# Side-chain requirements of a minibinder against a zinc-ribbon protein

A surface crowded with arginine and lysine poses an awkward chemical problem. Their charged tips attract both carboxylates and water, while their long stems offer nonpolar contact, so a binder must repay the cost of displacing water from whatever it covers. The site studied here, on a zinc-ribbon domain-containing protein from Alphaproteobacteria, mixed such residues with aromatic rings and exposed backbone.

Target sequence: MARRDNLADDWPPLRTITDLALGHWNVRLSCPHCKYIRVVSGGGLWYLFYNRHWSDNVREAPRRLFCARCRVRNGKKVAPRIEKTKDAPTGDSLPDPSDYEWKKLIARHRS

Starting 70-residue minibinder: MKKIIKKIEKFQNEFMSVDDFIKWLKKVKLSAKEVKMLMKIFAKNDDEDTEELIKALKEILKRVEKEEKQ

Predicted starting complex, target first:
């Protein structure tokens, strides 16, 4: 019942990076060990996963990435947390989808 | 080791796939000593990427050792 006390549970859960991109959210990536935070555009993260043919389910997506700082320091593969945010992207930009690819994403979602 | 971490911090892409991380390792200037140290560090955690990472570092080491002998 704790989930019913969270106002975010009053609307369809965001299950995929596609959902985040369509909702015009950005994505906050954070390392649970070293606490580094990076914000990437939702469209950019979607495009990365789309081009790699990776599942973009938000429970599975973190496994495709790791904190490079922890990897170099300890050799440990530490997946980031993925959270939606309205904060502006930080760091180097990811390539965004073309207008054509973005329109295809919107059309596919509506069918 | 702190030099490598500083290079990652300047890159501002702290979250990478294994493929992107290997591309970064090939672009960053590493000494043969640093490559050997990374090989030891990566070997400590045998995960799904370890074999690919070690293979990439062996290729980098061969290139770097050739350059240092010149």
């Amino acid at each position: 019942m704790a989930r019913r006390d969270n106002l975010a549970d009053d609307w369809p859960p965001l299950r995929t990076i596609t959902d985040l991109a369509l909702g015009h959210w950005n994505v906050r990536l954070s390392c649970p060990h070293c606490k580094y935070i990076r914000v990437v555009s939702g469209g950019g993260l979607w495009y990365l996963f789309y081009n790699r043919h990776w599942s973009d389910n938000v429970r599975e997506a973190p496994r495709r990435l790791f904190c490079a700082r922890c990897r170099v320091r300890n050799g440990k593969k530490v997946a980031p947390r993925i959270e939606k945010t309205k904060d502006a992207p930080t760091g180097d930009s990811l390539p965004d989808p073309s207008d054509y690819e973005w329109k295809k994403l919107i059309a596919r979602h509506r069918s | 080791m702190k030099k490598i971490i500083k290079k990652i911090e300047k890159f501002q892409n702290e979250f990478m796939s294994v493929d992107d991380f290997i591309k970064w390792l090939k672009k960053v200037k590493l000494s043969a000593k640093e490559v050997k140290m990374l090989m030891k560090i990566f070997a400590k955690n045998d995960d799904e990427d370890t074999e690919e990472l070690i293979k990439a570092l062996k290729e980098i080491l061969k290139r770097v050792e050739k350059e240092e002998k010149q």

All structures and changes in binding were computed, and none was confirmed by measurement. Each mutant was made from the best binder so far, termed the template, and mutations always refer to binder residues.

## 1. Phe15 to Asn

Taken alone, Phe15 to Asn was predicted to bind far less tightly than the template. From the loop after the binder's first helix, the phenyl ring had lain against target residues Leu29, Ser30, Cys31, Tyr36, Arg38, Cys67 and Pro80. Asparagine only grazed the target's Arg38, Phe66 and Cys67. A small polar amide probably could not fill this largely nonpolar pocket, and the starting design was retained.

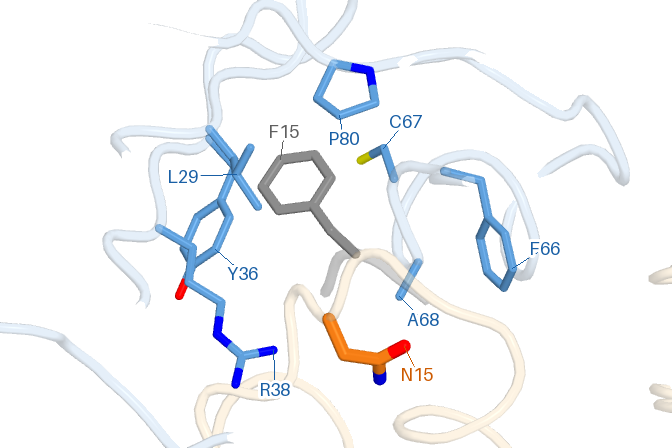
Phe15 to Asn, with the old side chain gray, the new one orange and target residues, including Leu29, Tyr36, Arg38 and Pro80, blue. In every panel, a dashed line is a polar contact in that particular model; some don't hold up in repeat predictions, and the text doesn't count them.

## 2. Asp47 to Tyr

When it came to Asp47 to Tyr, predicted binding improved. This loop aspartate had formed a salt bridge with target Arg71. Tyrosine instead rested against target Lys76 and Lys77 and hydrogen-bonded to the latter's backbone. Laying a ring along the lysine stems apparently outweighed the loss of the ion pair and of some contacts made by binder Phe21 and Asn45. The mutant became the template.

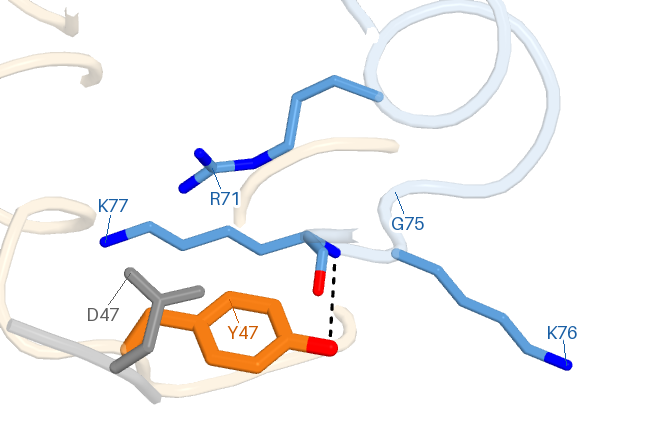
Asp47 to Tyr beside target Arg71, Gly75, Lys76 and Lys77.

## 3. Gln12 to Gly, Ile41 to Asn and Ala43 to Lys

What Gln12 to Gly, Ile41 to Asn and Ala43 to Lys did was leave predicted binding essentially as it was. Position 12 kept its hydrogen bond to target Arg38, a main-chain interaction that glycine could also supply. In the third helix, position 41 exchanged contact with target Asn74 for a hydrogen bond to the backbone of target Val72, while position 43 had no stable partner before or after. The mutations were not kept.

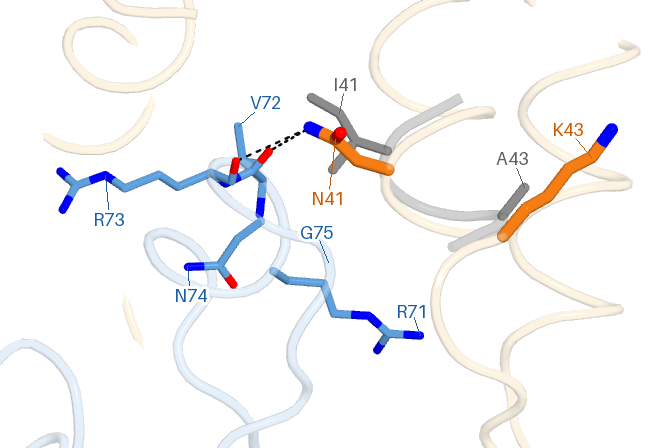
Ile41 to Asn and Ala43 to Lys, with target residues Arg71 through Gly75.

## 4. Glu14 to Val

The net result of Glu14 to Val was little change in modelled binding. Both loop residues touched target Tyr36 and shared a main-chain hydrogen bond with target Ala68, and valine also reached target Cys67. The backbone thus seemed to matter more here than the negative charge. The template was unchanged.

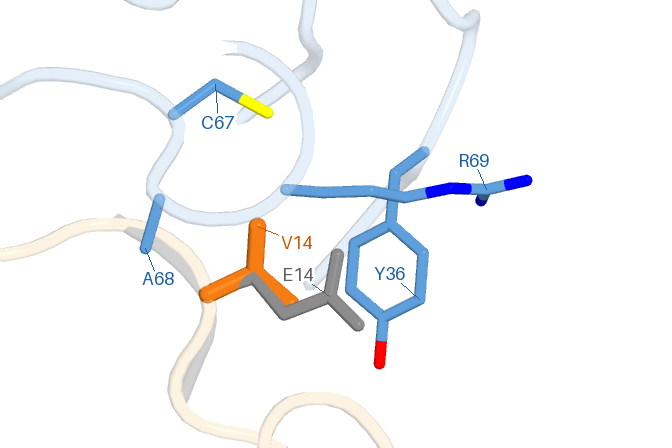
Glu14 to Val near target Tyr36, Cys67, Ala68 and Arg69.

## 5. Ile4 to Lys, Asn13 to Leu and Asp20 to Glu

Taken together, Ile4 to Lys, Asn13 to Leu and Asp20 to Glu were expected to give weaker binding than the template. Lys4 lost the nonpolar contact with target Val72, and position 13 traded a glancing contact with target Arg38 for one with Ala68. Glu20, although still acidic, failed to preserve the salt bridge to target Arg52, perhaps because of its extra length. The effects could not be separated, and the mutant was discarded.

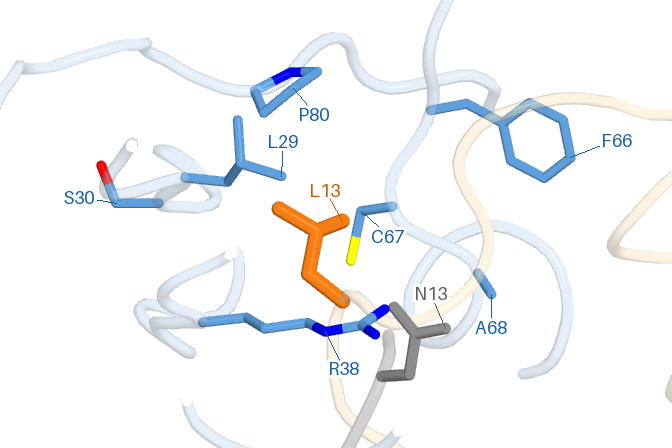
Asn13 to Leu near target Arg38, Phe66 and Ala68, with the old binder laid onto the new pose.

## 6. Ile5 to Leu, Glu14 to Lys and Phe42 to Leu

In the case of Ile5 to Leu, Glu14 to Lys and Phe42 to Leu, computed binding improved. Leu5 kept contact with target Arg73 but not Arg69 or Val72, and Leu42 met target Arg71 as phenylalanine had. Lys14 preserved the contacts with target Tyr36 and Ala68 and also lay against Arg69. Nearby, binder Glu9 gained a salt bridge to target Arg73, and binder Gln12 a main-chain hydrogen bond to target Tyr36. These adjustments may explain the gain, although no single mutation could be credited. All three entered the template.

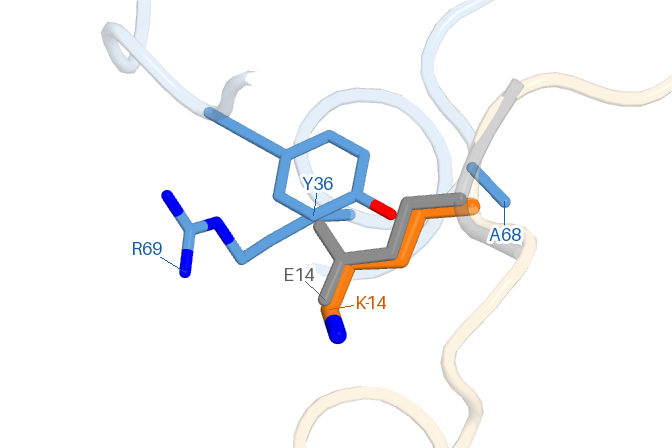
Glu14 to Lys with target Tyr36, Ala68 and Arg69.

## 7. Ile8 to Asp, Phe21 to Ile and Leu42 to Tyr

The effect of Ile8 to Asp, Phe21 to Ile and Leu42 to Tyr was to reduce predicted binding sharply. Ile8 had covered target Ala68, Phe21 had spanned target Phe66, Ala68, Arg71 and Val72, and Leu42 had adjoined target Arg71. The mutant could not be placed reliably on the target, so its contacts were unknown. Adding a charge to this nonpolar cluster while reshaping it plausibly disrupted the fit. The template stood.

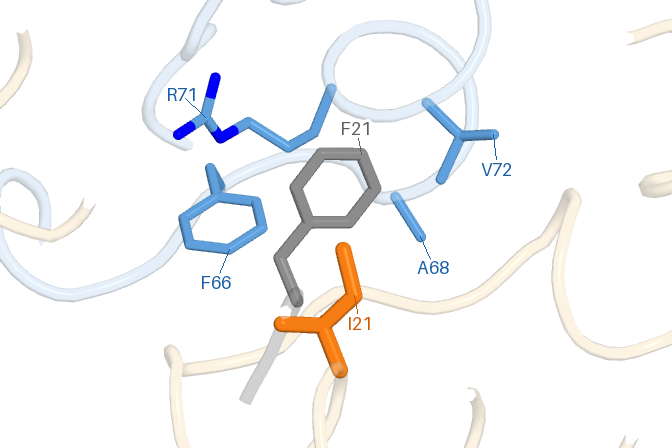
Phe21 to Ile with target Phe66, Ala68, Arg71 and Val72.

## 8. Phe15 to Ala, Leu38 to Ala and Leu53 to Glu

The outcome of Phe15 to Ala, Leu38 to Ala and Leu53 to Glu was much poorer predicted binding. Ala15 made only marginal contacts in place of the ring's extensive ones, and Ala38 lost a faint contact with target Val72. Glu53 gained a salt bridge to target Arg71 without rescuing the mutant. Given the earlier asparagine result, removal of the ring was a likely contributor. None of the mutations was retained.

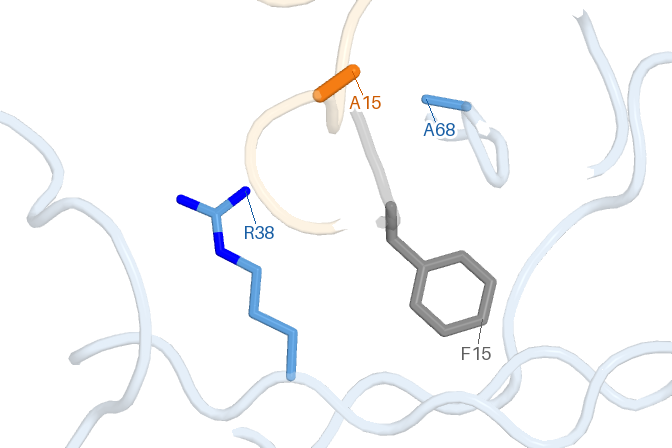
Phe15 to Ala near target Arg38 and Ala68, with the old binder superimposed on the new pose.

## 9. Gln12 to Lys

On its own, the Gln12 to Lys mutant was predicted to bind about as tightly as the template. Lysine kept the main-chain hydrogen bond to target Tyr36 and the contact with target Gly91, but lost hydrogen bonds to target Arg38 and Asp92. As in the glycine-containing mutant, the glutamine side chain appeared dispensable. The template remained in place.

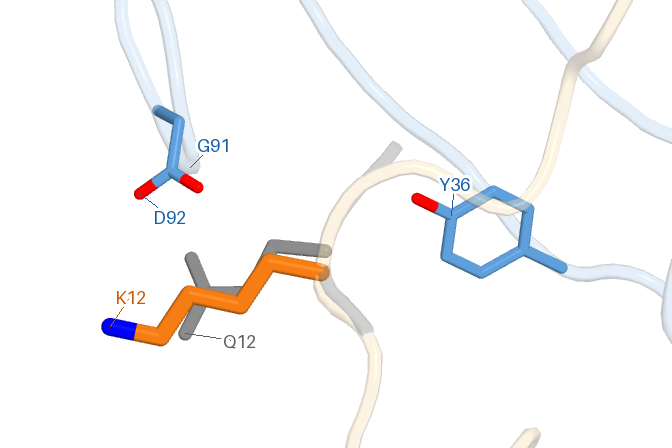
Gln12 to Lys beside target Tyr36, Gly91 and Asp92.

## 10. Ser17 to Asp, Leu38 to Ile and Tyr47 to Asp

With Ser17 to Asp, Leu38 to Ile and Tyr47 to Asp, modelled binding worsened. Asp17 replaced a hydrogen bond to target Arg52 with a salt bridge, and Ile38 made no lasting contact. Asp47 recovered its bridge to target Arg71 but surrendered the tyrosine's contacts with target Lys76 and Lys77. The decline agreed with the earlier preference for tyrosine, though the other mutations may have contributed. The mutant was set aside.

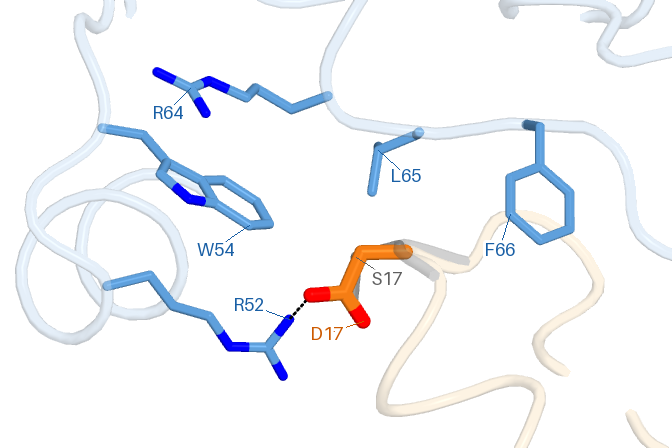
Ser17 to Asp among target Arg52, Trp54, Arg64, Leu65 and Phe66.

## 11. Glu48 to Asp

What Glu48 to Asp did was weaken predicted binding greatly. The loop glutamate had no persistent target partner, whereas aspartate formed salt bridges with target Arg64 and Lys77. Contacts shifted elsewhere, including loss of the bridge from binder Glu9 to target Arg73, but they did not readily explain so large a decline. Glu48 was kept.

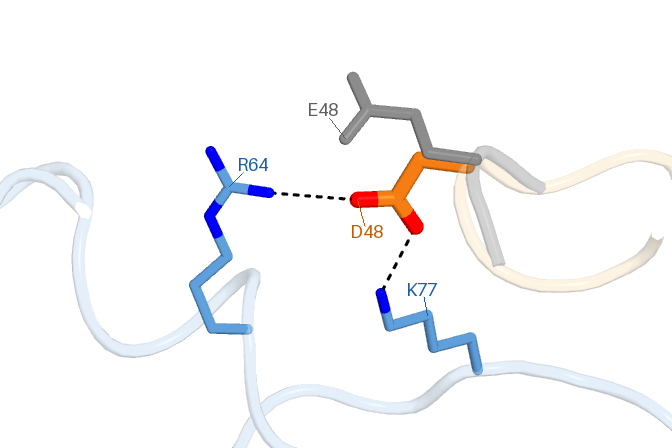
Glu48 to Asp with target Arg64 and Lys77, the old binder overlaid on the new pose.

## 12. Ile4 to Met, Gln12 to Glu and Ser17 to Phe

The overall result of Ile4 to Met, Gln12 to Glu and Ser17 to Phe was far poorer computed binding. Met4 still touched target Val72, while Glu12 kept only the main-chain bond to target Tyr36. Phe17 gave up serine's hydrogen bond to target Arg52 and spread across target Leu48, Phe49, Trp54, Arg64 and Leu65. Binder Glu9 also lost its bridge to target Arg73. The bulky ring may have displaced the loop, but its effect was not isolated. The template was retained.

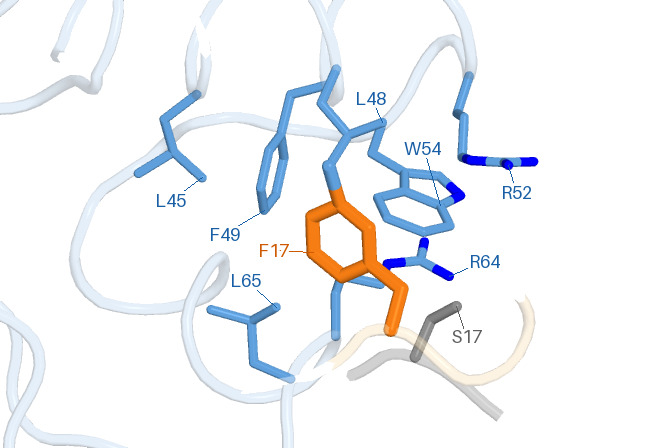
Ser17 to Phe with target residues including Leu48, Phe49, Arg52 and Trp54.

## 13. Lys44 to Met

Taken alone, Lys44 to Met was expected to give binding much like the template's. Both side chains merely brushed target Asn74 from the third helix, suggesting that charge mattered little at this peripheral position. The mutation was not carried forward.

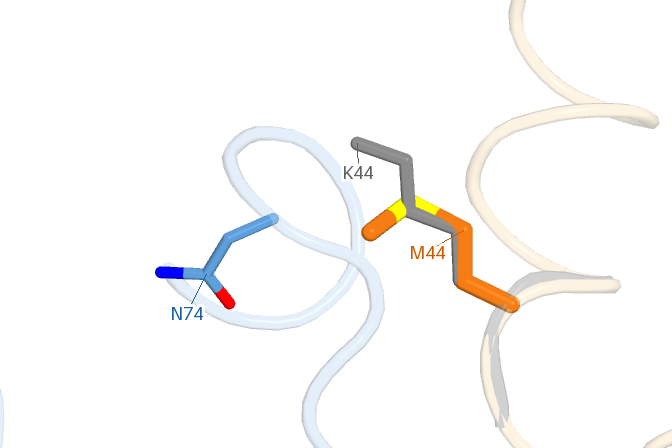
Lys44 to Met beside target Asn74.

## 14. Ile8 to Val, Asp20 to Asn and Phe21 to Lys

When it came to Ile8 to Val, Asp20 to Asn and Phe21 to Lys, predicted binding fell steeply. The mutations shortened the side chain over target Ala68, neutralized the partner of target Arg52, and put a positive charge where a ring had met target Phe66, Arg71 and Val72. No dependable bound arrangement emerged, so lost packing and charge repulsion remained only plausible explanations. The mutant was rejected.

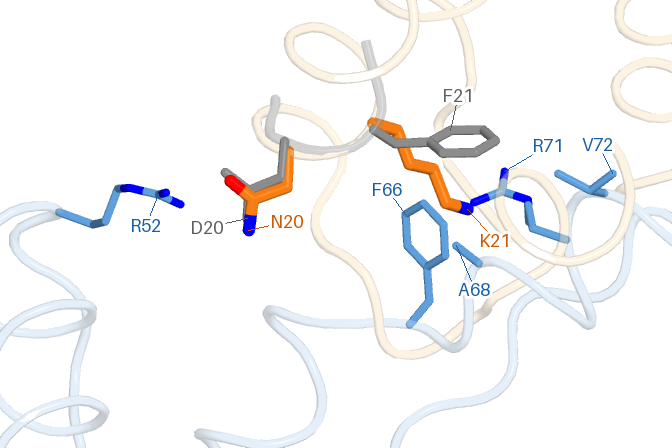
Phe21 to Lys and Asp20 to Asn near target Arg52, Phe66 and Arg71, with the mutant laid onto the template's pose.

## 15. Leu53 to Phe

The effect of Leu53 to Phe was to reduce modelled binding. Leucine, in the fourth helix, had scarcely reached target Arg71, whereas phenylalanine pressed against both it and target Phe66. Binder Phe21 meanwhile lost contact with that arginine, suggesting that the new packing came at the expense of existing interactions. Leucine was retained.

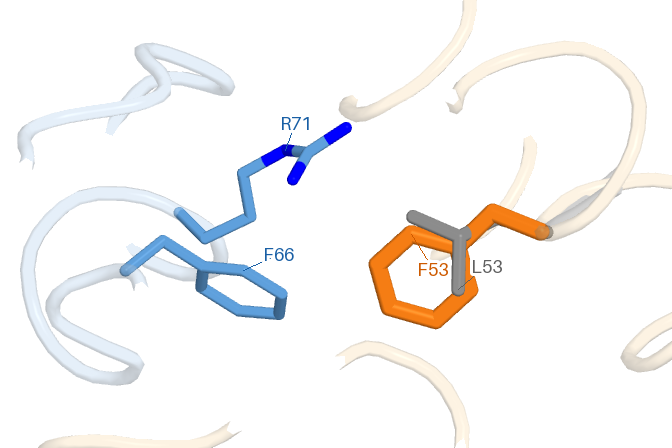
Leu53 to Phe with target Phe66 and Arg71.

## 16. Leu53 to Met

The net result of Leu53 to Met was much poorer predicted binding. Methionine also reached target Phe66 and Arg71, but binder Glu9, Lys14 and Phe15 lost contacts with target Arg73, Arg69 and Arg38, respectively. Leucine may have supported the binder's shape better than either replacement, although the local contacts did not explain the size of the loss. The template was unchanged.

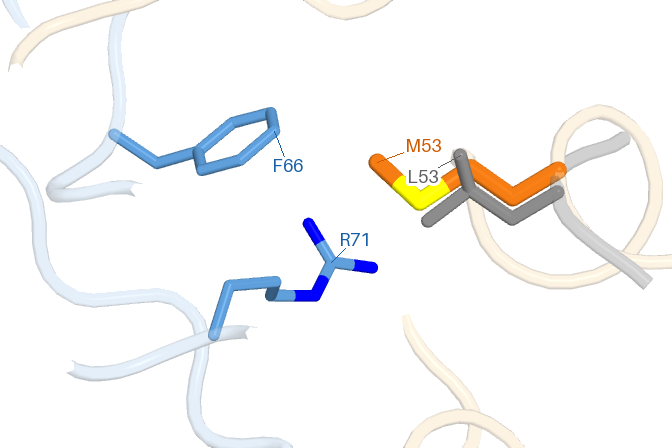
Leu53 to Met with target Phe66 and Arg71.

## 17. Glu9 to Trp, Lys14 to Glu and Asp49 to Glu

Taken together, Glu9 to Trp, Lys14 to Glu and Asp49 to Glu were predicted to give far weaker binding. Trp9 still touched target Arg69 but lost the salt bridges to it and to target Arg73. Glu14 lacked the main-chain bond to target Ala68, while Glu49 preserved bridges to target Arg71 and Lys77. Because Glu14 had formed that main-chain bond in earlier templates, its loss probably reflected the combination. The mutant was discarded.

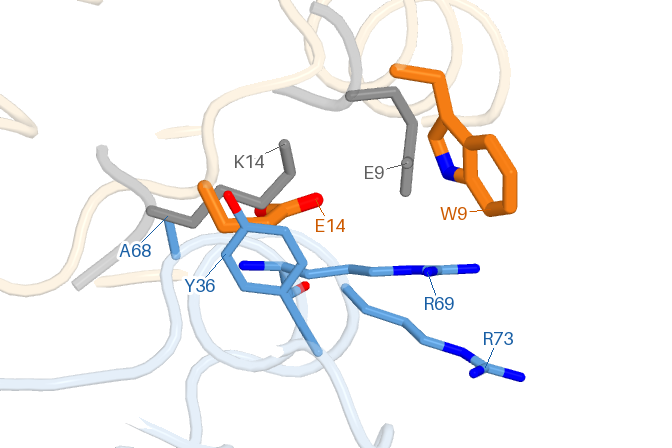
Lys14 to Glu and Glu9 to Trp near target Tyr36, Ala68, Arg69 and Arg73.

## The best design and the demands of the site

The best design carried Ile5 to Leu, Glu14 to Lys, Phe42 to Leu and Asp47 to Tyr. It was predicted to bind better than the starting design, with a confidently modelled interface.

Final sequence: MKKILKKIEKFQNKFMSVDDFIKWLKKVKLSAKEVKMLMKILAKNDYEDTEELIKALKEILKRVEKEEKQ

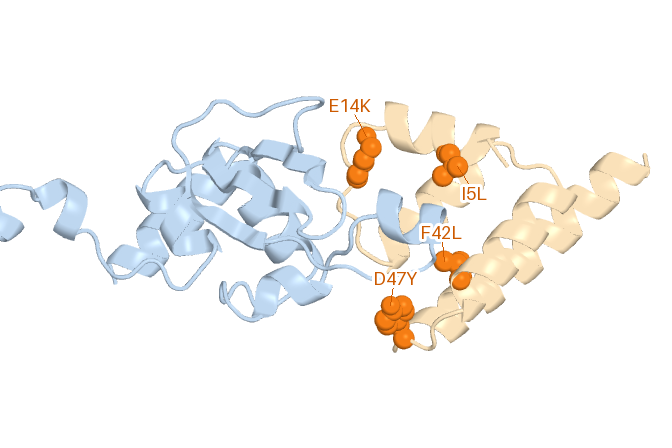
The final complex, with the target pale blue, the binder pale orange and side chains that differ from the start as orange spheres.

The predictions favored a binder loop that seated Phe15 in the pocket around target Tyr36 and Pro80, flanked by main-chain hydrogen bonds from positions 14 and 16 to target Ala68 and Phe66. They also favored tyrosine over aspartate at binder position 47, against target Lys76 and Lys77. Combined mutations gave less direct support for nonpolar binder residues at 4 and 8, an aromatic ring at 21, and the acids Glu9 and Asp20, the former facing target Arg69 and Arg73 and the latter target Arg52.

Binder positions 12, 14 and 44 tolerated the single mutations tried, whereas Glu48 and Leu53 were best left alone despite making little contact. The predictions argued against shrinking Phe15 and, less directly, against placing charge at 8 or 21. Even on this basic surface, an added salt bridge was no assurance of better predicted binding.